# Side-chain replacements in a nanobody against an HTH cro/C1-type domain-containing protein

The nanobody covered a surface of this HTH cro/C1-type domain-containing protein formed by helices, adjoining loops and the N-terminus. All structures and binding effects below came from computational prediction, not laboratory measurement.

Target sequence: MRRYDYSKLRGKIKEKLGTEGIFANKIGRTQNFVSKVFNNGTYFGQEDIARSAEILGIPVNEIGIYFFTSEVHKKETLK

Starting nanobody: DVQLVESGGGLVQPGGSLRLSCAASESIAGILFLAWYRQGPGEQRELVAVIYQDRSTFYADSVKGRFTISRDNAKNMVYLLMSNLRPEDTAVYYCNRVNAEPWGQGTQVTVSS

This is the structural model for those sequences.
Amino acid sequence: MRRYDYSKLRGKIKEKLGTEGIFANKIGRTQNFVSKVFNNGTYFGQEDIARSAEILGIPVNEIGIYFFTSEVHKKETLK
Amino acid sequence: DVQLVESGGGLVQPGGSLRLSCAASESIAGILFLAWYRQGPGEQRELVAVIYQDRSTFYADSVKGRFTISRDNAKNMVYLLMSNLRPEDTAVYYCNRVNAEPWGQGTQVTVSS
Repeated sequence: MRRYDYSKLRGKIKEKLGTEGIFANKIGRTQNFVSKVFNNGTYFGQEDIARSAEILGIPVNEIGIYFFTSEVHKKETLK
Repeated sequence: DVQLVESGGGLVQPGGSLRLSCAASESIAGILFLAWYRQGPGEQRELVAVIYQDRSTFYADSVKGRFTISRDNAKNMVYLLMSNLRPEDTAVYYCNRVNAEPWGQGTQVTVSS
């Protein structure tokens, strides 16, 4: 699976909740799970994304910016 | 619980068009996100497009302006209309509920001159 860029999501978590540990608790996950997602070791599912957006106040039309943004923006330059 | 079956792939020349279909075994009306992914030879699977329950959309930069995702809740179908196809679009295309195991068989799209 291609890697996602979670920098905007992590910034929103810090702004609204303060820590990623608090965020993990509120979405019903462990801090280890969330850490793995942010390191692209696993992935958020539909319920994780929906609860995250609700808790962080992310409108539906902005979910893609926070959860689906790819890290690889210059692939064409190298290939 | 919900099975998603991809179809509509084929061999096409560069610049051509194809429409992929994804048939669901159950109602998709309550499904928040439906997506198309693709995996090229020797590549990692990548997100192509997402359609939300309210029909808003998100596209990968590599396909923006060329691909259109749509959903027909009445027919339990998701579509991917691919236009102006390029060789780098060659891949197996998958329909999924966003990172949900198991993945379907996919449908092969081959763009060759």

Numbering is sequential along each chain rather than by an antibody scheme. Initially, the binder's CDR loops met target Tyr43, Phe44, Gln46, Ile49, Val60, Ile63, Gly64 and Phe68, while its framework met target Met1, Arg2 and Phe68.

## The CDR loops around target Phe68

The first trial, F33L/F58T, greatly lowered predicted affinity relative to the starting design. Binder Phe33 (CDR1) had rested against target Gln46, Ile49 and Ile63, and binder Phe58 (CDR2) against target Gly64 and Phe68. Without these rings no reliable pose emerged, although neither replacement could be blamed individually.

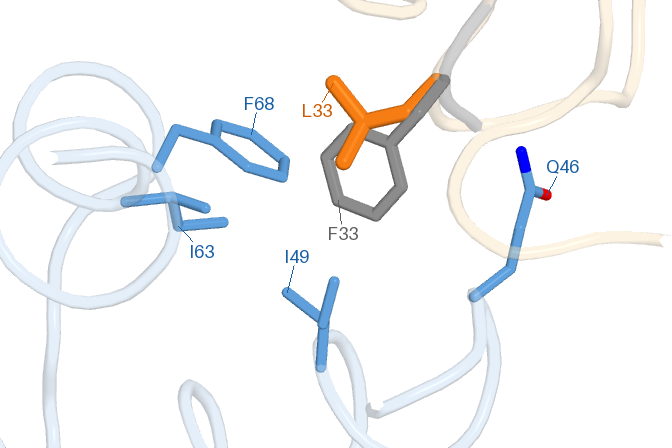
F33L laid onto the earlier pose, with the old side chain gray, the new one orange, and target Gln46, Ile49, Ile63 and Phe68 blue. In every panel, a dashed line is a polar contact in that particular model; the discussion ignores those that don't recur across predictions.

The D54E variant was predicted to be the stronger binder and became the best design so far. In CDR2, Asp54 had only grazed target Val60, and Glu54 made no steady contact. The gain may have been indirect: binder Tyr52 gained a hydrogen bond to the Val60 backbone, and binder Phe33 exchanged target Ile63 for Phe68.

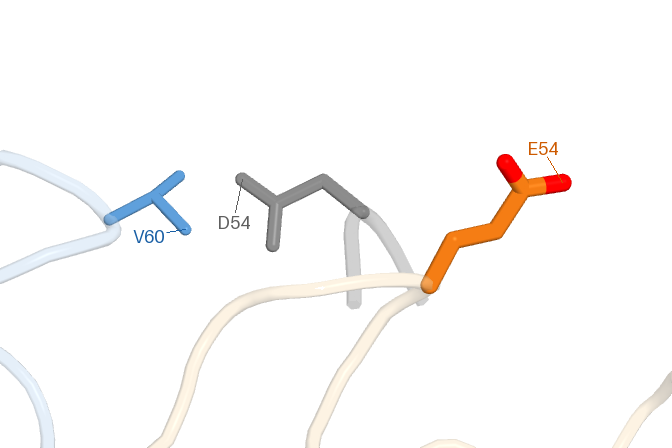
D54E beside target Val60.

For I31L/V98A, the predicted verdict was strongly unfavorable. Binder Ile31 (CDR1) had brushed target Gln46, while binder Val98 (CDR3) had leaned on target Phe68. The variant could not be placed confidently. Alanine may have left a gap beside Phe68, but its effect was not isolated.

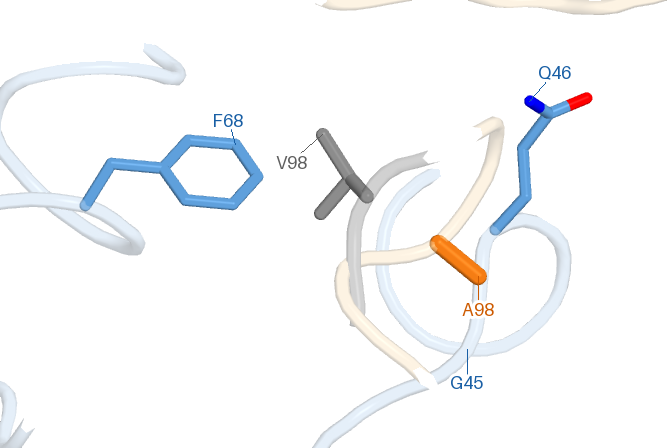
V98A near target Gly45, Gln46 and Phe68.

Y52Q/F58L was predicted to reduce affinity sharply. Binder Tyr52 had packed against target Val60, Ile63 and Phe68 and hydrogen-bonded to the target backbone, whereas Gln52 merely skimmed Val60 and Ile63. Binder Leu58 kept target Gly64 and Phe68 but lost Ile65, and the pose shifted. Losing both CDR2 rings plausibly left this hydrophobic patch poorly covered.

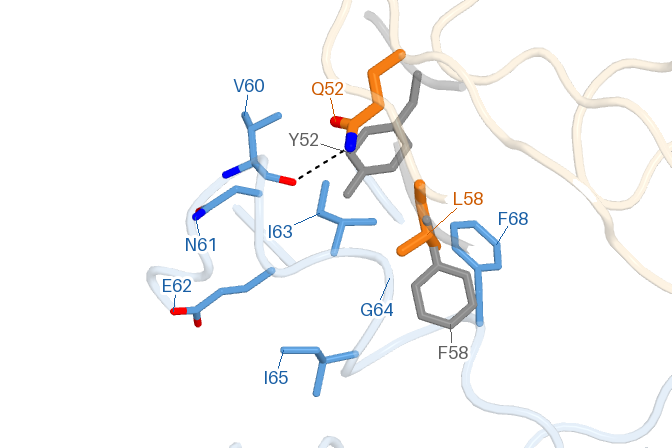
Y52Q/F58L against target Val60 through Ile65 and Phe68.

In terms of predicted binding, F58Y was neither a gain nor a loss, and it was not retained. Binder Tyr58 preserved the packing on target Gly64 and Phe68, though not Ile65, suggesting room for a hydroxyl on the ring.

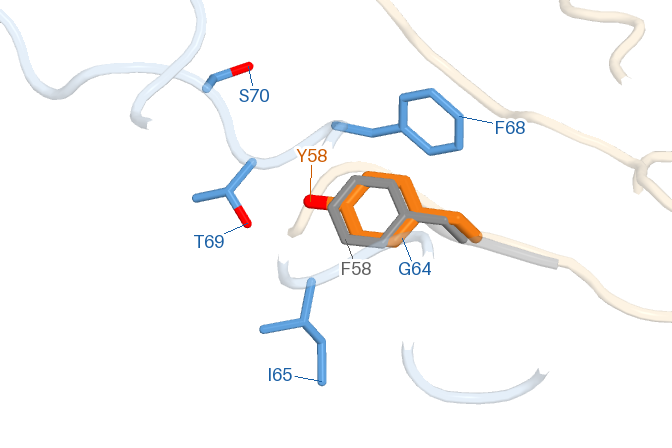
F58Y near target Gly64, Ile65 and Phe68.

## CDR2 and CDR3, facing target Val60 and Gln46

Q53V raised predicted affinity and was carried forward with D54E. Binder Gln53 had lain against target Val60, but Val53 had no consistent partner, so direct contact did not explain the gain. Elsewhere, binder Phe33 recovered target Ile63 and binder Val98 gained a backbone hydrogen bond to target Gln46, while binder Tyr52 lost its bond to Val60.

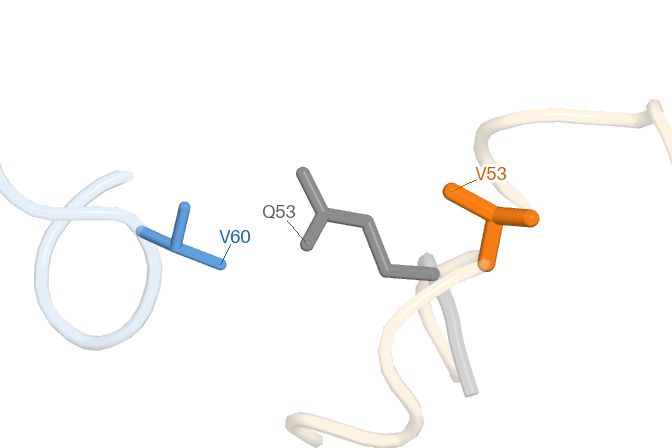
Q53V beside target Val60.

Versus the best design so far, F58G/R97Y was expected to be the weaker binder. Binder Gly58, lacking a side chain, gave up target Gly64 and Phe68 and only grazed Val60 and Asn61. Binder position 97 remained marginal to target Gln46. The pose shifted and some framework packing on target Met1 disappeared, perhaps because the ring at 58 had helped orient the nanobody.

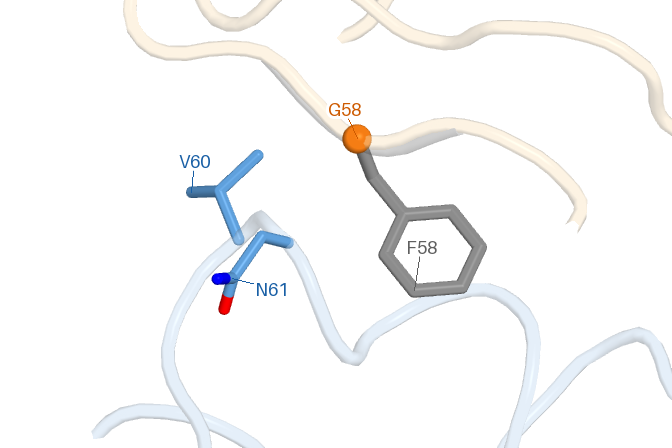
F58G near target Val60 and Asn61, with the old binder laid onto the new pose.

For V98I, the computed verdict was neutral, and valine stayed. Binder Ile98 kept target Phe68 and added packing on Gln46, but the backbone hydrogen bonds from binder positions 33 and 98 to Gln46 were lost. These effects may have cancelled.

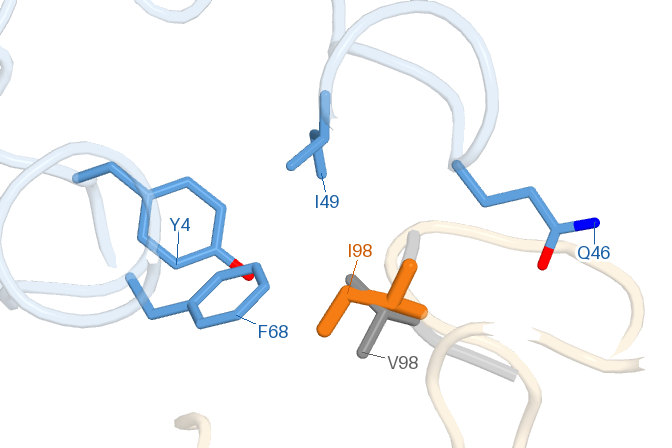
V98I among target Tyr4, Gln46, Ile49 and Phe68.

S56L/F58L came out as strongly affinity-reducing in the prediction. Binder Ser56 had sat at the margin near target Val60 and Asn61, with binder Phe58 covering target Gly64 and Phe68. No dependable pose remained. Added bulk at 56, the missing ring at 58, or both could have been responsible.

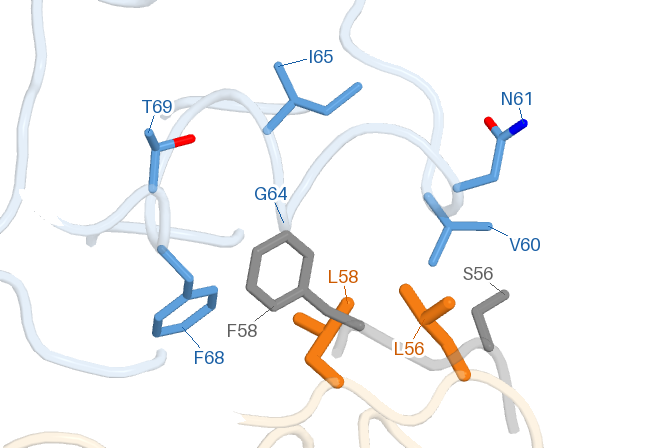
S56L/F58L near target Val60, Asn61, Gly64 and Phe68.

E54S/V98I was a predicted improvement, and both replacements joined Q53V in the best design so far. Binder Glu54 had by then settled against target Val60, which Ser54 touched only lightly. Binder Ile98 again packed on target Gln46 and Phe68. Because V98I alone had been neutral, serine probably supplied the gain, alone or in concert with isoleucine, though the contacts did not show how.

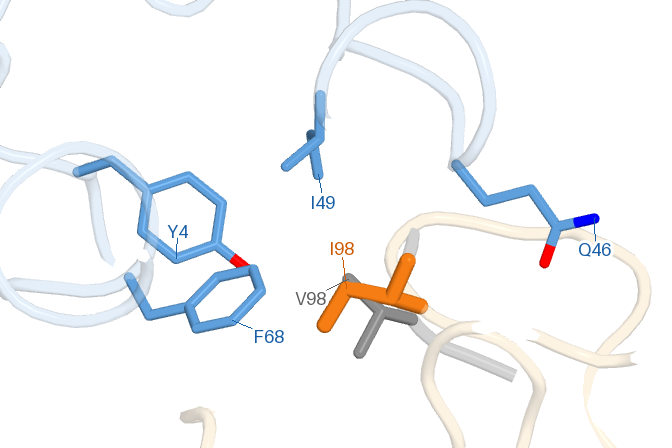
V98I with target Tyr4, Gln46, Ile49 and Phe68.

## The surface from target Tyr4 to Phe68

I98W lowered predicted affinity substantially. Binder Ile98 had fitted against target Gln46 and Phe68, but tryptophan yielded no trustworthy pose. The indole was probably too bulky for a site that accepted valine and isoleucine.

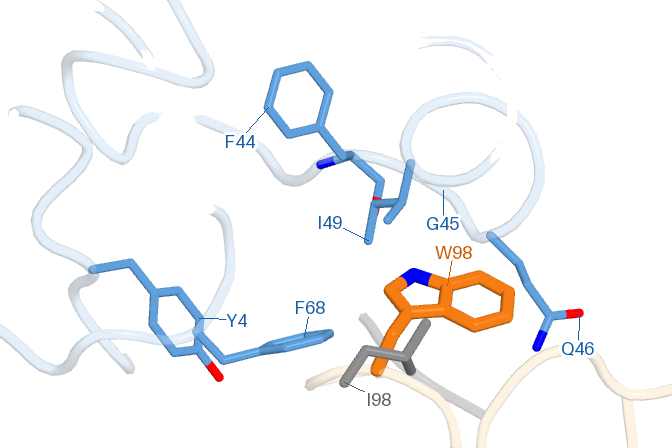
I98W near target Tyr4, Phe44, Gln46, Ile49 and Phe68.

The F33V variant was modelled as a far weaker binder. Binder Phe33 had spanned target Gln46, Ile49, Ile63 and Phe68, and the complex became uncertain without it. Valine, although hydrophobic, was presumably too short to bridge these residues.

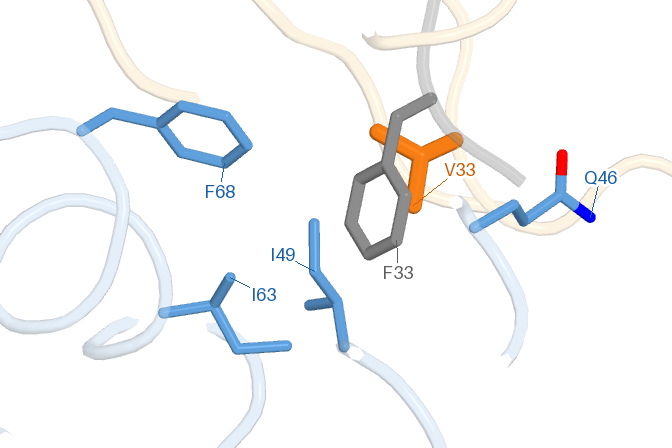
F33V facing target Gln46, Ile49, Ile63 and Phe68.

The prediction for F33L/V50L was also highly unfavorable. Binder Phe33 and Val50 (CDR2) had both pressed on target Phe68, and the paired leucines produced no credible arrangement. This agreed with a need for the ring at 33, but V50L could not be judged separately.

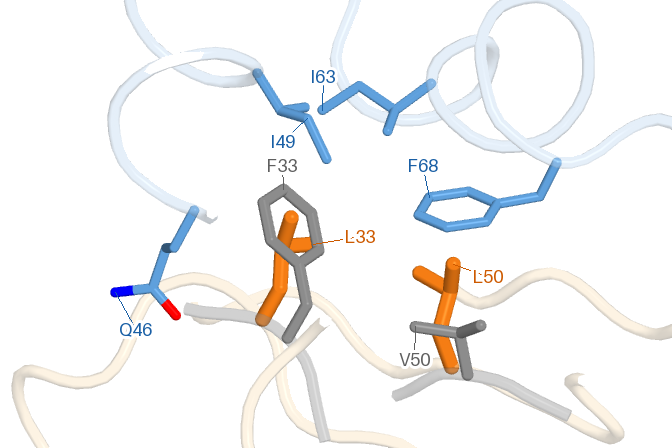
F33L/V50L near target Gln46, Ile49, Ile63 and Phe68.

N99D was computed to cut affinity severely. Binder Asn99 (CDR3) had packed against target Tyr4 and Tyr43 and hydrogen-bonded to Tyr4 and the Phe44 backbone. The aspartate variant had no reliable pose. Aspartate matches asparagine in size but lacks its amide donor and carries a charge, either of which could have disrupted this network.

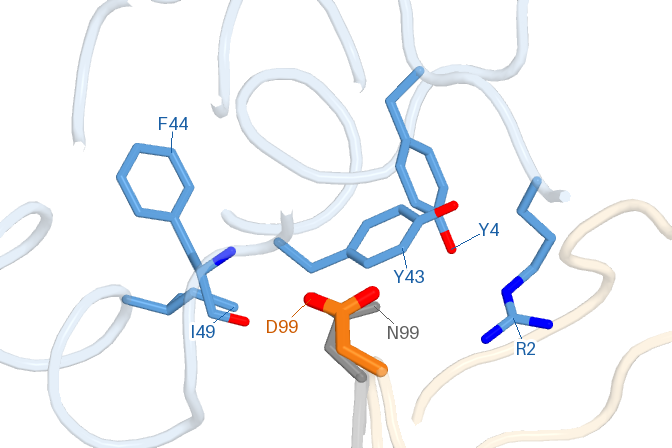
N99D near target Arg2, Tyr4, Tyr43 and Phe44.

## CDR2 and CDR1 against the target helices

S54A was a step backward in predicted binding. Serine and alanine at this binder position both made only glancing contact with target Val60, leaving the difference unexplained. The hydroxyl may have influenced the loop's shape or hydration.

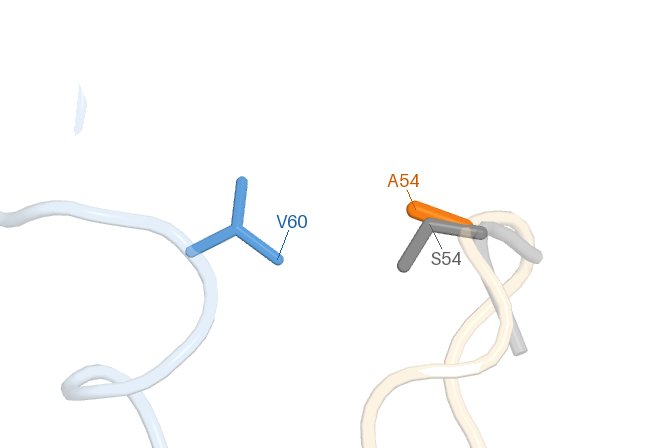
S54A beside target Val60.

F58L by itself markedly lowered predicted affinity. Binder Phe58 had covered target Gly64 and Phe68, whereas leucine gave no confident placement. Since tyrosine had been tolerated, a flat ring probably suited the surface exposed at the glycine. This replacement could also have accounted for the losses in both earlier pairs containing it.

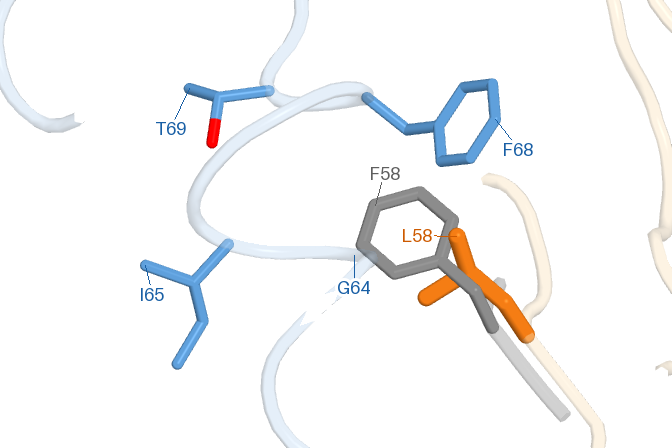
F58L near target Gly64, Ile65, Phe68 and Thr69.

Against the best design so far, Y52D/S54T was expected to bind far more weakly. Binder Tyr52 had covered target Val60, Ile63 and Phe68 and bonded to the Gly64 backbone, while binder Ser54 was peripheral. The variant's pose was unresolved. A short, charged aspartate seemed ill suited to this nonpolar patch, although threonine may have contributed.

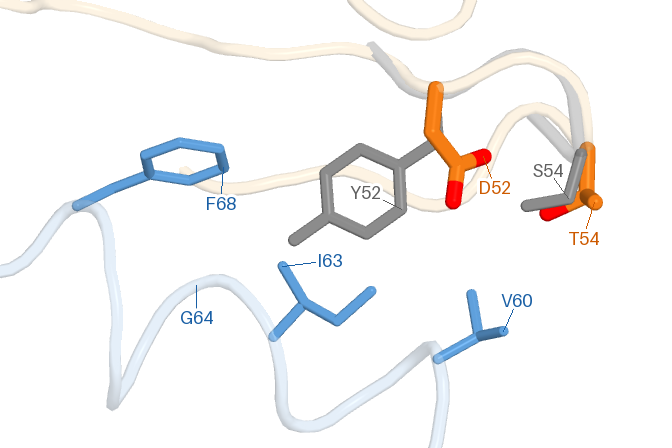
Y52D/S54T laid onto the earlier pose, near target Val60, Ile63, Gly64 and Phe68.

L32R was predicted to be strongly affinity-reducing. In CDR1, Arg32 kept leucine's packing and backbone hydrogen bond with target Gln46, reached target Ala50 and formed a salt bridge with target Glu47. However, binder Phe33 lost target Phe68, and binder Asn99 lost its hydrogen bond to target Tyr4. These losses may have outweighed the new contacts.

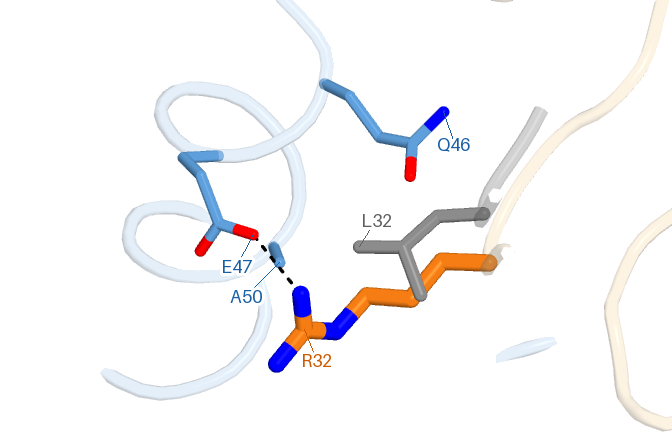
L32R near target Gln46, Glu47 and Ala50.

## The complete interface

The best design overall carried Q53V, D54S (by way of glutamate) and V98I. It was predicted to bind far better than the starting nanobody, with a confidently modelled interface.

Final nanobody: DVQLVESGGGLVQPGGSLRLSCAASESIAGILFLAWYRQGPGEQRELVAVIYVSRSTFYADSVKGRFTISRDNAKNMVYLLMSNLRPEDTAVYYCNRINAEPWGQGTQVTVSS

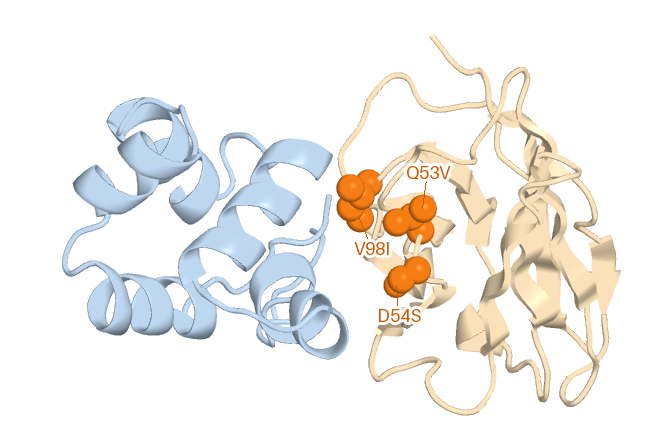
The final complex, with the target pale blue, the binder pale orange and side chains that differ from the start as orange spheres.

The predictions favored a hydrophobic cluster around target Phe68. In the binder, this meant phenylalanine at 33, phenylalanine or tyrosine at 58, and valine or isoleucine at 98, supported by Leu47, Val50 and Tyr52. Tyrosine at 52 combined packing with a backbone hydrogen bond, though it was only replaced in pairs. Binder Asn99 supplied a neutral amide for target Tyr4 and Phe44, and binder Leu32 rested on target Gln46. Binder framework residues Tyr37, Gln44, Arg45 and Glu46, never varied, held the target's N-terminus, with Glu46 forming a salt bridge to target Arg2.

The predicted gains involved the CDR2 edge, where valine at 53 and serine at 54 were preferred despite little direct contact. The predictions argued against aliphatic substitutes for the rings at 33 and 58, tryptophan at 98, aspartate at 99, alanine at 54, and arginine at 32, even with its added salt bridge.